Tuning an antibody Fv against a Pseudonocardia protein

The target is D-alanine--poly(phosphoribitol) ligase subunit 2 from Pseudonocardia, or possibly one domain of it. The site spans helical and loop surface, mixing acidic and hydrophobic side chains.

Target sequence: MNHVGAPSESVEARVRGIVEDLLTVSVVSVDVDLVDTGLLDSLALVTIIGGMEDEFGCELPLEEFDPSDFRTITGIAAFVQRVGVAEALPSAAADA

Starting Fv: VH: DVQLQESGPGLVKPSQSLSLTCTVTGYSITSGYNWNWIRQFPGNELEWMGYISYRGKAYYNPSLKSRISITRDTSKNQFFLQLNPVTTEDTATYYCARIVVVDSDSYYWGQGTLVTVSA VL: DIKMTQSPSLMSASPGEKVTMTCSASSSRNAVYWYQQKPRSSPKPWIYLVSNLASGVPARFSGSGSGTSYSLTISSMEAEDAATYYCQQPSIGTVTFGAGTKLEIK

The two are predicted to dock like this:
Amino acid sequence: MNHVGAPSESVEARVRGIVEDLLTVSVVSVDVDLVDTGLLDSLALVTIIGGMEDEFGCELPLEEFDPSDFRTITGIAAFVQRVGVAEALPSAAADA
Amino acid sequence: DVQLQESGPGLVKPSQSLSLTCTVTGYSITSGYNWNWIRQFPGNELEWMGYISYRGKAYYNPSLKSRISITRDTSKNQFFLQLNPVTTEDTATYYCARIVVVDSDSYYWGQGTLVTVSA
Amino acid sequence: DIKMTQSPSLMSASPGEKVTMTCSASSSRNAVYWYQQKPRSSPKPWIYLVSNLASGVPARFSGSGSGTSYSLTISSMEAEDAATYYCQQPSIGTVTFGAGTKLEIK
């Protein structure tokens, strides 16, 4: 993993950087469907999970993992925020 | 319209450094996308050399990793290739390009610049 | 490492003939791009994401494929279609080009 997010970047911007770096692609928007384009196969998913854990310094909770969360950069960022790994997010609030 | 243009010396001696500039107009290199260097050998084979992302992080073809550096000057909207040291096998046409854009045909190549490495 | 194998390396077609060239990848990521290159010109974007024609590409061109096997097809060859066609695929940490298919007019 080659991306290190700047301290003031949003979770979404950090996730975008990691995903684009790991998949060696550029997207025109964070809503591009990575599953429909065929870019998100099982290896890509494992690689992205590892990248998120490295970037945010934590383990992602597997029981809360839903593959549909990783369909877009927006979805990945929302998942990260919902599980509280990126910042001191309230554990009682749902991000949806 | 987005345009990319390569510039730099066309002749370099073996064991020295190759330095090229890509000047981008019509889009800020800090606004998005990956900004690539690609070369084409005399036999027409294309080789991806690496890119610098809009965030300023560089990524390299493993076959070149000990010799390559890609950097940028955001105030001039330029990014750079350095390859050091070079041999005659580095003789090629060098392109800068914006490629691999998901959900869009918004990818562009420069004109290319021939670099000959000879004594 | 992804290896992209293009076949054939050289082919000829008469005007009006259907042309098909192939690109095989060692990994199945459905993100294949095609470029057309004519002499003394940079490669031009031709097909993106397997089957989408780039702006200005004539409708006689099509792209198809999935998994590890992809094709570029010209339904009816025209003289201006003589060129070299490259396929390209992103992978984890790298980008790979095929060796090209040179298409000549007969």

All structures and outcomes here are computed, and none has been checked by experiment. Numbering is sequential along each chain. Antibody residues are marked heavy or light, and unmarked residues belong to the target. Each mutant is compared with the parent sequence, the best design so far.

What does heavy S53I + D103G do? Heavy Ser53 grazes Asp21, and heavy Asp103 packs against Val32.

Result: The modelled interface deteriorates sharply, leaving no reliable pose. Glycine may loosen heavy CDR3, or isoleucine may crowd Asp21.

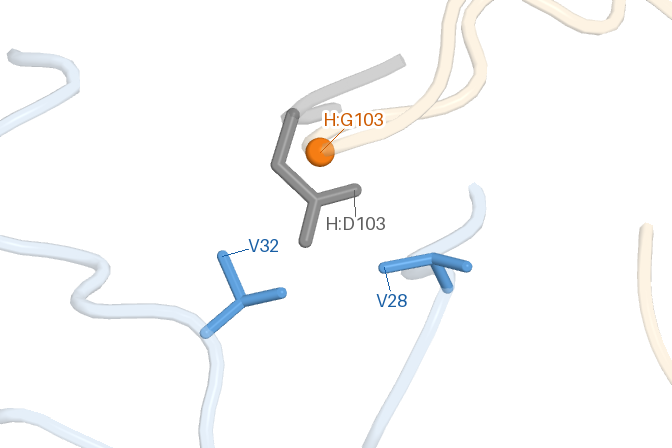
Heavy D103G near Val28 and Val32, with the old side chain gray, the new one orange and target residues blue. These views use one predicted model apiece and draw its polar contacts as dashes; the discussion ignores those that don't recur across predictions.

How does heavy Y33N + V102S fare? Heavy Tyr33 lies against Ser26 and Val28. Heavy Val102 contacts Val25, Val27, Thr37 and Leu39, and pairs its backbone with Ser26.

Result: Predicted binding is weaker, and the pose is uncertain. Both replacements are smaller and more polar, so they probably cover this hydrophobic patch poorly.

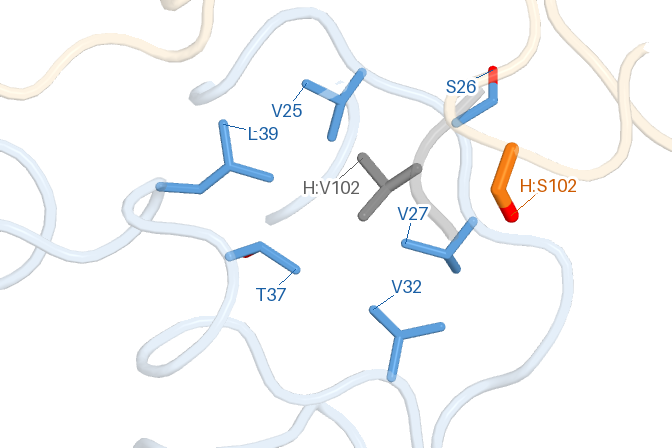
Heavy V102S, overlaid on the parent pose, near Val25, Val27 and Leu39.

What follows from heavy V100G + light R29I? Heavy Val100 rests on Val25 and forms a backbone hydrogen bond with Ser26. Light Arg29 only brushes Gly38 and Asp41.

Result: The mutant comes out far behind in the prediction, with no dependable placement. Glycine removes packing and may destabilize the backbone pairing, though the lost charge could also matter.

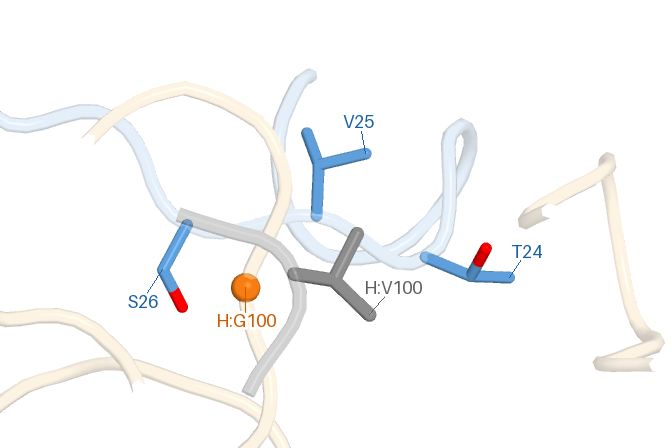
Heavy V100G beside Thr24, Val25 and Ser26.

What about light R29V + P90S? Light Arg29 sits loosely by Gly38 and Asp41, while light Pro90 contacts Val25.

Result: The pair is predicted to be strongly deleterious, and no clear pose emerges. Proline's ring may both cover Val25 and shape light CDR3, but the arginine is lost here too.

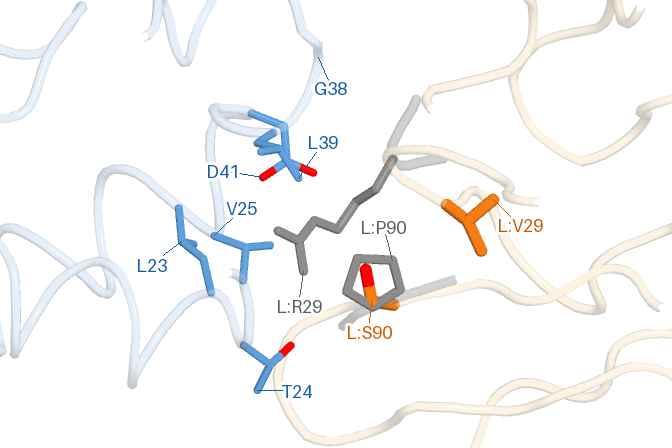
Light P90S and R29V, overlaid on the parent pose, near Val25 and Asp41.

How does light A31V + G93R compare? Light Ala31 touches Leu39, and light Gly93 makes marginal contact with Leu22 and Thr24.

Result: The modelled interface improves, and this mutant becomes the parent sequence. Light Val31 keeps the Leu39 contact, while light Arg93 packs against Leu22 and forms a backbone hydrogen bond with it. Heavy Val101 reaches Ser26 as heavy Asp103 leaves Val32. The grip on Leu22 is a plausible cause, although neither mutation is tested alone.

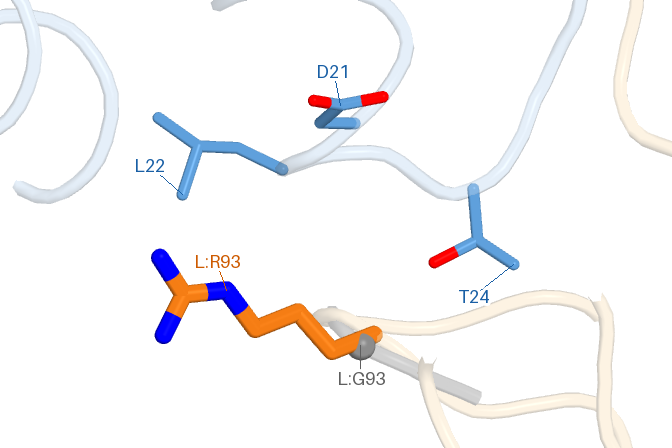
Light G93R near Asp21, Leu22 and Thr24.

What happens with heavy N34W + R55N and light I92K + R93L? Heavy Asn34 skims Glu20, Asp21 and Thr24 through Ser26. Heavy Arg55 touches Gly17 and forms a salt bridge with Glu9. Light Ile92 contacts Leu43 and Thr47, and light Arg93 holds Leu22.

Result: Predicted binding is much weaker, with no trustworthy pose. The lost salt bridge, the tryptophan's bulk and a charge beside Leu43 could each contribute.

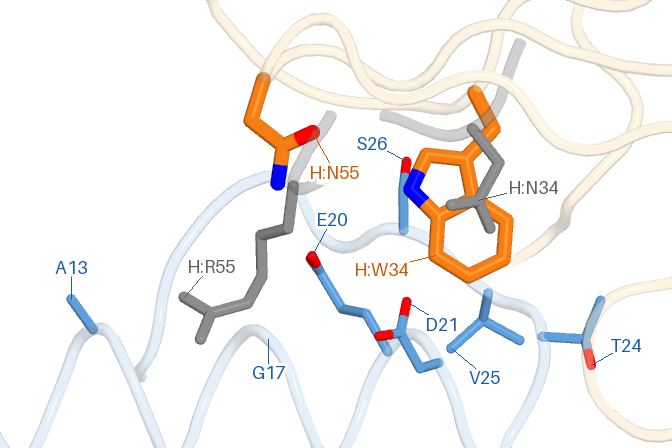
Heavy N34W and R55N near Gly17, Asp21 and Val25.

What is the effect of heavy Y33D and light L49F + P90N + I92N? The original side chains pack against Ser26, Thr37, Val25, and Leu43 plus Thr47, respectively.

Result: The mutant falls far behind in the prediction and finds no settled position. Three packing residues turn polar at once, probably sacrificing hydrophobic burial.

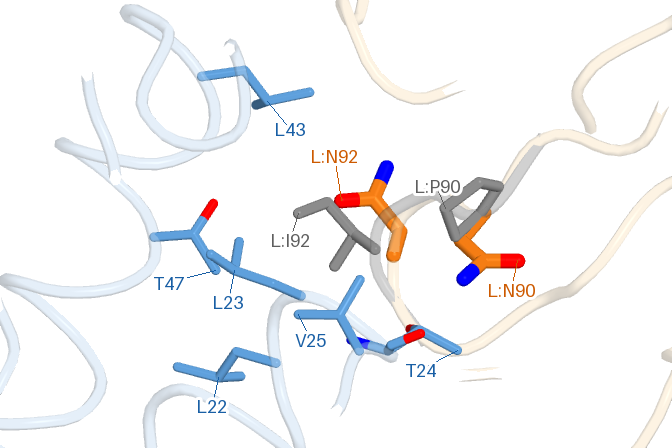
Light I92N and P90N, overlaid on the parent pose, near Val25, Leu43 and Thr47.

What does light R29Q do alone? In this parent sequence, light Arg29 forms a salt bridge with Asp41.

Result: The modelled interface deteriorates greatly, and the pose becomes unreliable. Glutamine can hydrogen-bond but lacks arginine's charge and reach, suggesting that these matter here. Losing this arginine may also help explain the R29I and R29V mutants.

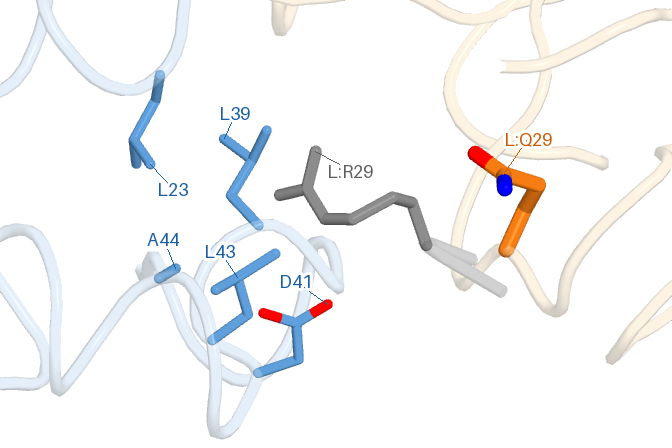
Light R29Q, overlaid on the parent pose, near Leu39 and Asp41.

How does heavy Y51W + G56N with light T94M + V95K perform? Heavy Tyr51 hydrogen-bonds to the Asp21 backbone and packs against Thr24, while heavy Gly56 has no consistent contact. Light Thr94 bonds to Thr24 through its backbone, and light Val95 grazes that residue.

Result: The combination is predicted to be highly deleterious, with no credible pose. Three larger side chains may overcrowd Thr24.

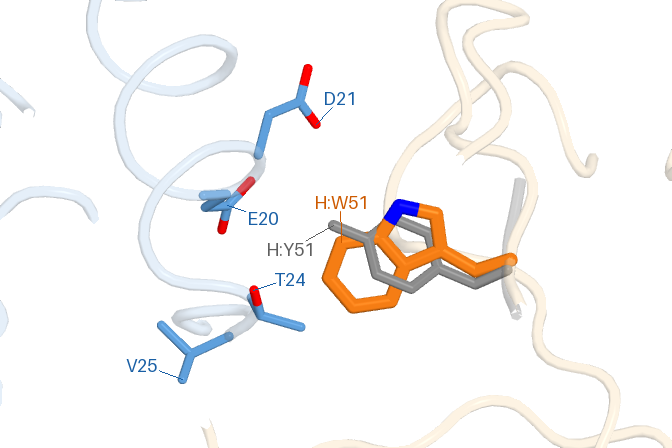
Heavy Y51W, overlaid on the parent pose, near Asp21 and Thr24.

What if heavy CDR2 takes S53R + Y54W + R55L + G56S? Heavy Ser53 brushes Asp21, and heavy Tyr54 skims Ala13, Arg16, Gly17 and Glu20. Heavy Arg55 pairs with Glu9 and touches Gly17, while heavy Gly56 has no steady partner.

Result: Predicted binding is far weaker, and placement is uncertain. The salt bridge residue is gone, but four consecutive mutations could also distort the loop.

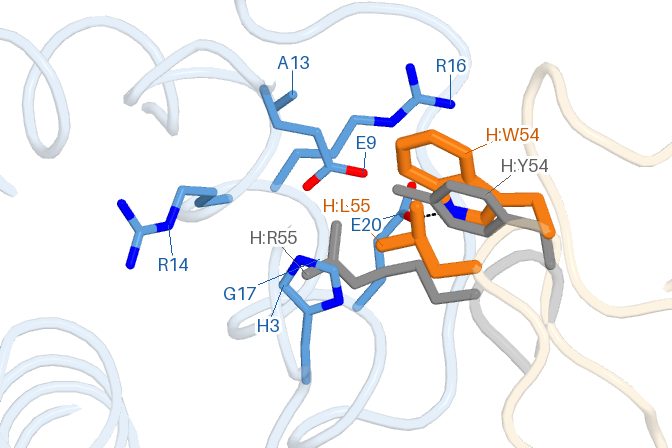
Heavy R55L and Y54W near Glu9, Arg16, Gly17 and Glu20.

Where does heavy Y33E + V102T with light V31T + P90K land? Heavy Tyr33 contacts Ser26, and heavy Val102 covers Val25, Val27, Thr37 and Leu39. Light Val31 touches Leu39, and light Pro90 touches Val25.

Result: It lands far behind in the prediction, without a well-defined pose. Threonine preserves valine's shape, but its hydroxyls and the two new charges probably suit this greasy surface badly.

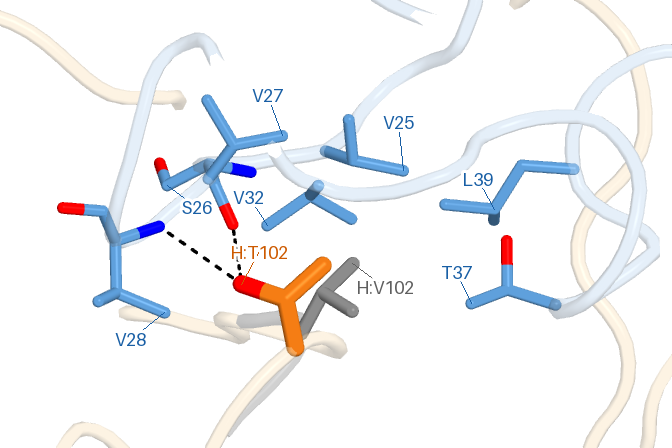
Heavy V102T near Val25, Val27, Thr37 and Leu39.

What does heavy Y59I change? Heavy Tyr59 packs against Asp21.

Result: The mutation is predicted to be beneficial and joins the parent sequence. Heavy Ile59 still contacts Asp21. Heavy Tyr51 shifts its hydrogen bond from that residue's backbone to its side chain, heavy Asn34 gains one to Ser26, and heavy Val101 loses its Ser26 contact. The smaller side chain may let its neighbours settle more favorably.

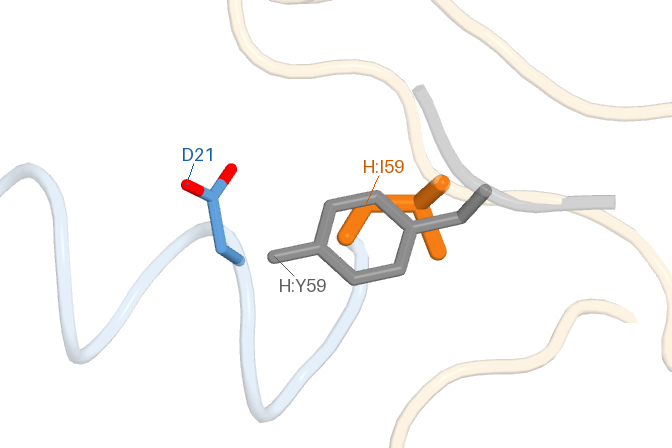
Heavy Y59I beside Asp21.

How do heavy Y33I + V102I and light L49I + S91Q work together? Heavy Tyr33 rests on Ser26, and heavy Val102 contacts Val25, Thr37 and Leu39. Light Leu49 packs against Thr37, and the light Ser91 backbone bonds to Thr24.

Result: The modelled interface deteriorates. Heavy Ile33 and light Ile49 hardly reach their partners, and heavy Ile102 trades Thr37 for Val27. The backbone bonds to Ser26 and Thr24 survive. Looser packing appears to outweigh new contacts elsewhere with Arg16, Glu20 and Ser26.

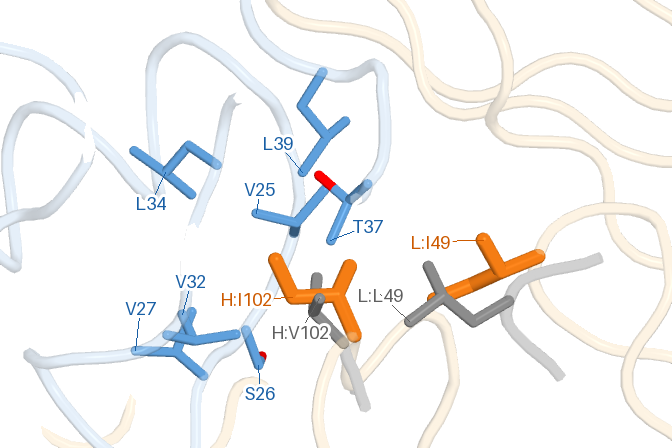
Heavy V102I and light L49I near Val25, Val27, Thr37 and Leu39.

What comes of heavy Y51F + Y54H + K57R and light V95I? Heavy Tyr51 hydrogen-bonds to Asp21 and touches Thr24. The rest make glancing contacts: heavy Tyr54 with Arg16 and Glu20, heavy Lys57 with Asp21, and light Val95 with Thr24.

Result: Predicted binding is stronger, and all four mutations enter the parent sequence. Heavy Phe51 and Arg57 pack against Asp21, heavy Phe51 and light Ile95 against Thr24, and heavy His54 merely grazes Glu20. Heavy Ser53 takes over the Asp21 hydrogen bond, and heavy Asp103 engages Val27 and Val28. Heavy Asn34 loses a bond to Ser26, and light Asn30 leaves Gly38. Closer packing probably helps, but the credit cannot be divided.

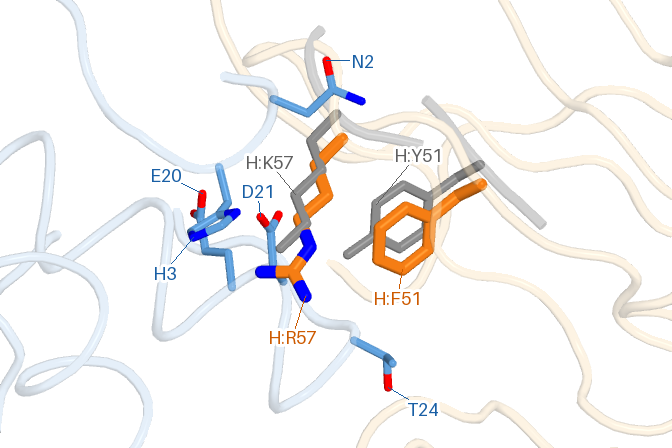
Heavy Y51F and K57R near Glu20, Asp21 and Thr24.

What does light I95H do? Light Ile95 packs against Thr24.

Result: This single mutation is predicted to be strongly deleterious, leaving no reliable pose. Valine and isoleucine are both accommodated here, so the position seems to prefer a branched aliphatic side chain to a polar ring.

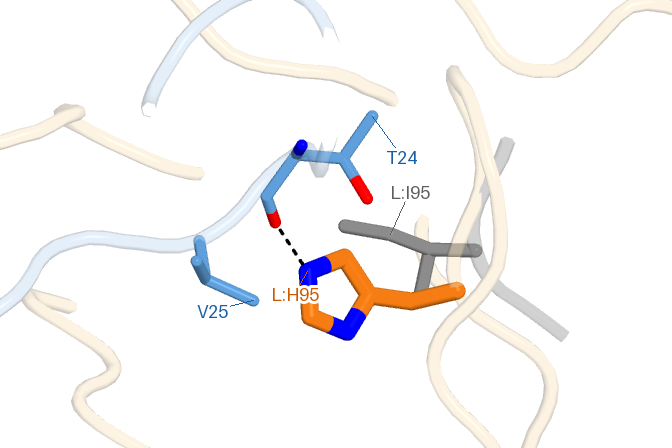
Light I95H beside Thr24 and Val25.

How does heavy D103W + light I92L turn out? Heavy Asp103 contacts Val27, Val28 and Val32 and hydrogen-bonds to the backbones of Val28 and Ser29. Light Ile92 covers Leu43, Ala44 and Thr47.

Result: The modelled interface deteriorates substantially. Heavy Trp103 contacts Thr37 instead, light Leu92 loses Thr47, and heavy Ser53 no longer bonds to Asp21. Tryptophan cannot accept hydrogen bonds as a carboxylate does, which may explain part of the loss.

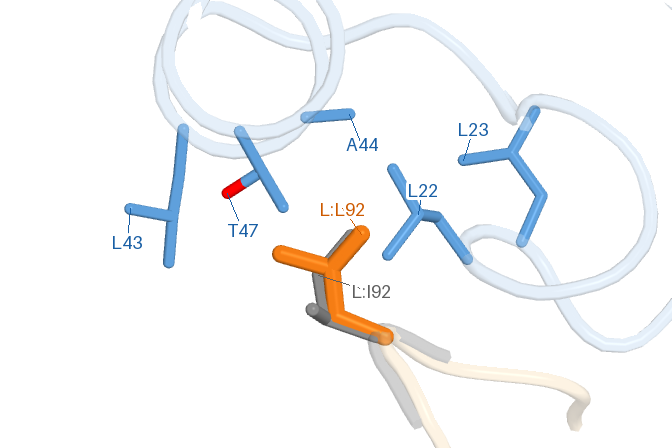
Light I92L near Leu43, Ala44 and Thr47.

What about heavy N34Y + D103M? Heavy Asn34 hydrogen-bonds to the Val25 backbone and, through its own backbone, to Ser26. Heavy Asp103 bonds to the Val28 and Ser29 backbones.

Result: Predicted binding is much weaker, with no convincing pose. Both positions probably need short polar side chains to reach the target's main chain.

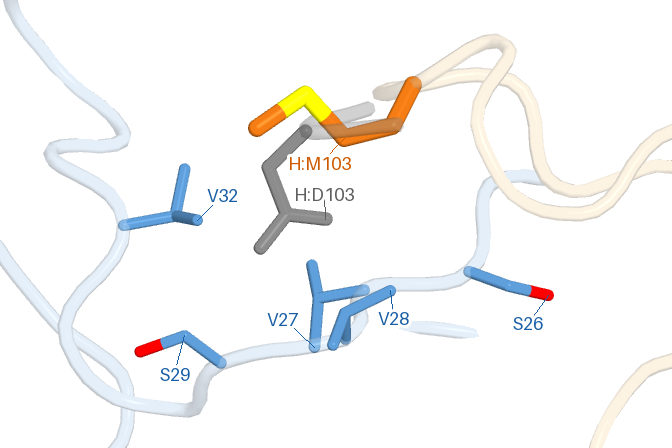
Heavy D103M, overlaid on the parent pose, near Val28, Ser29 and Val32.

How does light R29H + L49Y fare? Light Arg29 now hydrogen-bonds to the Leu39 backbone, and light Leu49 contacts Thr37.

Result: The mutant comes out far behind in the prediction, and its pose is unresolved. Histidine is shorter and mostly uncharged, consistent with the other losses at light Arg29, though tyrosine might also crowd Thr37.

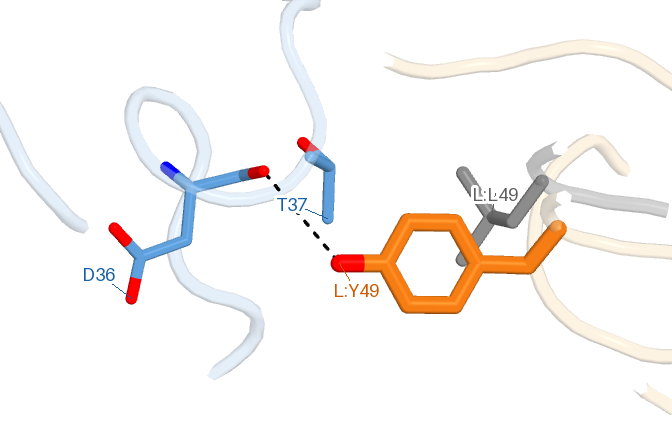
Light L49Y near Asp36 and Thr37.

The best design carries heavy Y51F + Y54H + K57R + Y59I and light A31V + G93R + V95I. It comes out far ahead of the start in the prediction, with moderate confidence in its interface.

Final Fv: VH: DVQLQESGPGLVKPSQSLSLTCTVTGYSITSGYNWNWIRQFPGNELEWMGFISHRGRAIYNPSLKSRISITRDTSKNQFFLQLNPVTTEDTATYYCARIVVVDSDSYYWGQGTLVTVSA VL: DIKMTQSPSLMSASPGEKVTMTCSASSSRNVVYWYQQKPRSSPKPWIYLVSNLASGVPARFSGSGSGTSYSLTISSMEAEDAATYYCQQPSIRTITFGAGTKLEIK

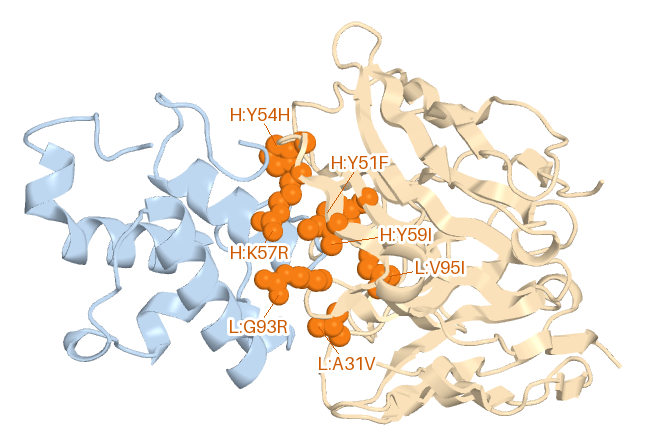
The final complex, with the target pale blue, the Fv pale orange and mutated side chains as orange spheres.

The predictions favor a binder that follows the backbone of the Thr24 to Ser29 loop. Heavy Val100 and Val102 pair with Ser26, light Ser91 and Thr94 bond to Thr24, and the short polar heavy Asn34 and Asp103 reach main-chain groups. Nonpolar packing surrounds these bonds: the same two valines and light Pro90 on Val25, light Ile95 on Thr24, light Leu49 on Thr37, and light Ile92 on Leu43, Ala44 and Thr47. Heavy Tyr33 covers Ser26, and light Arg93 holds Leu22.

Around Asp21, the models favor heavy Phe51 and Arg57 for packing, heavy Ser53 for a hydrogen bond, and isoleucine over tyrosine at heavy position 59. They also favor keeping light Arg29 near Leu39 and Asp41, and heavy Arg55, whose salt bridge is with target Glu55 in the final model.

The predictions argue against replacing these two arginines, making the packing positions polar, or putting bulky groups where short side chains meet the backbone. Single mutations support this advice only at light Arg29, light Ile95 and heavy Ile59, and the rest is inferred from combinations.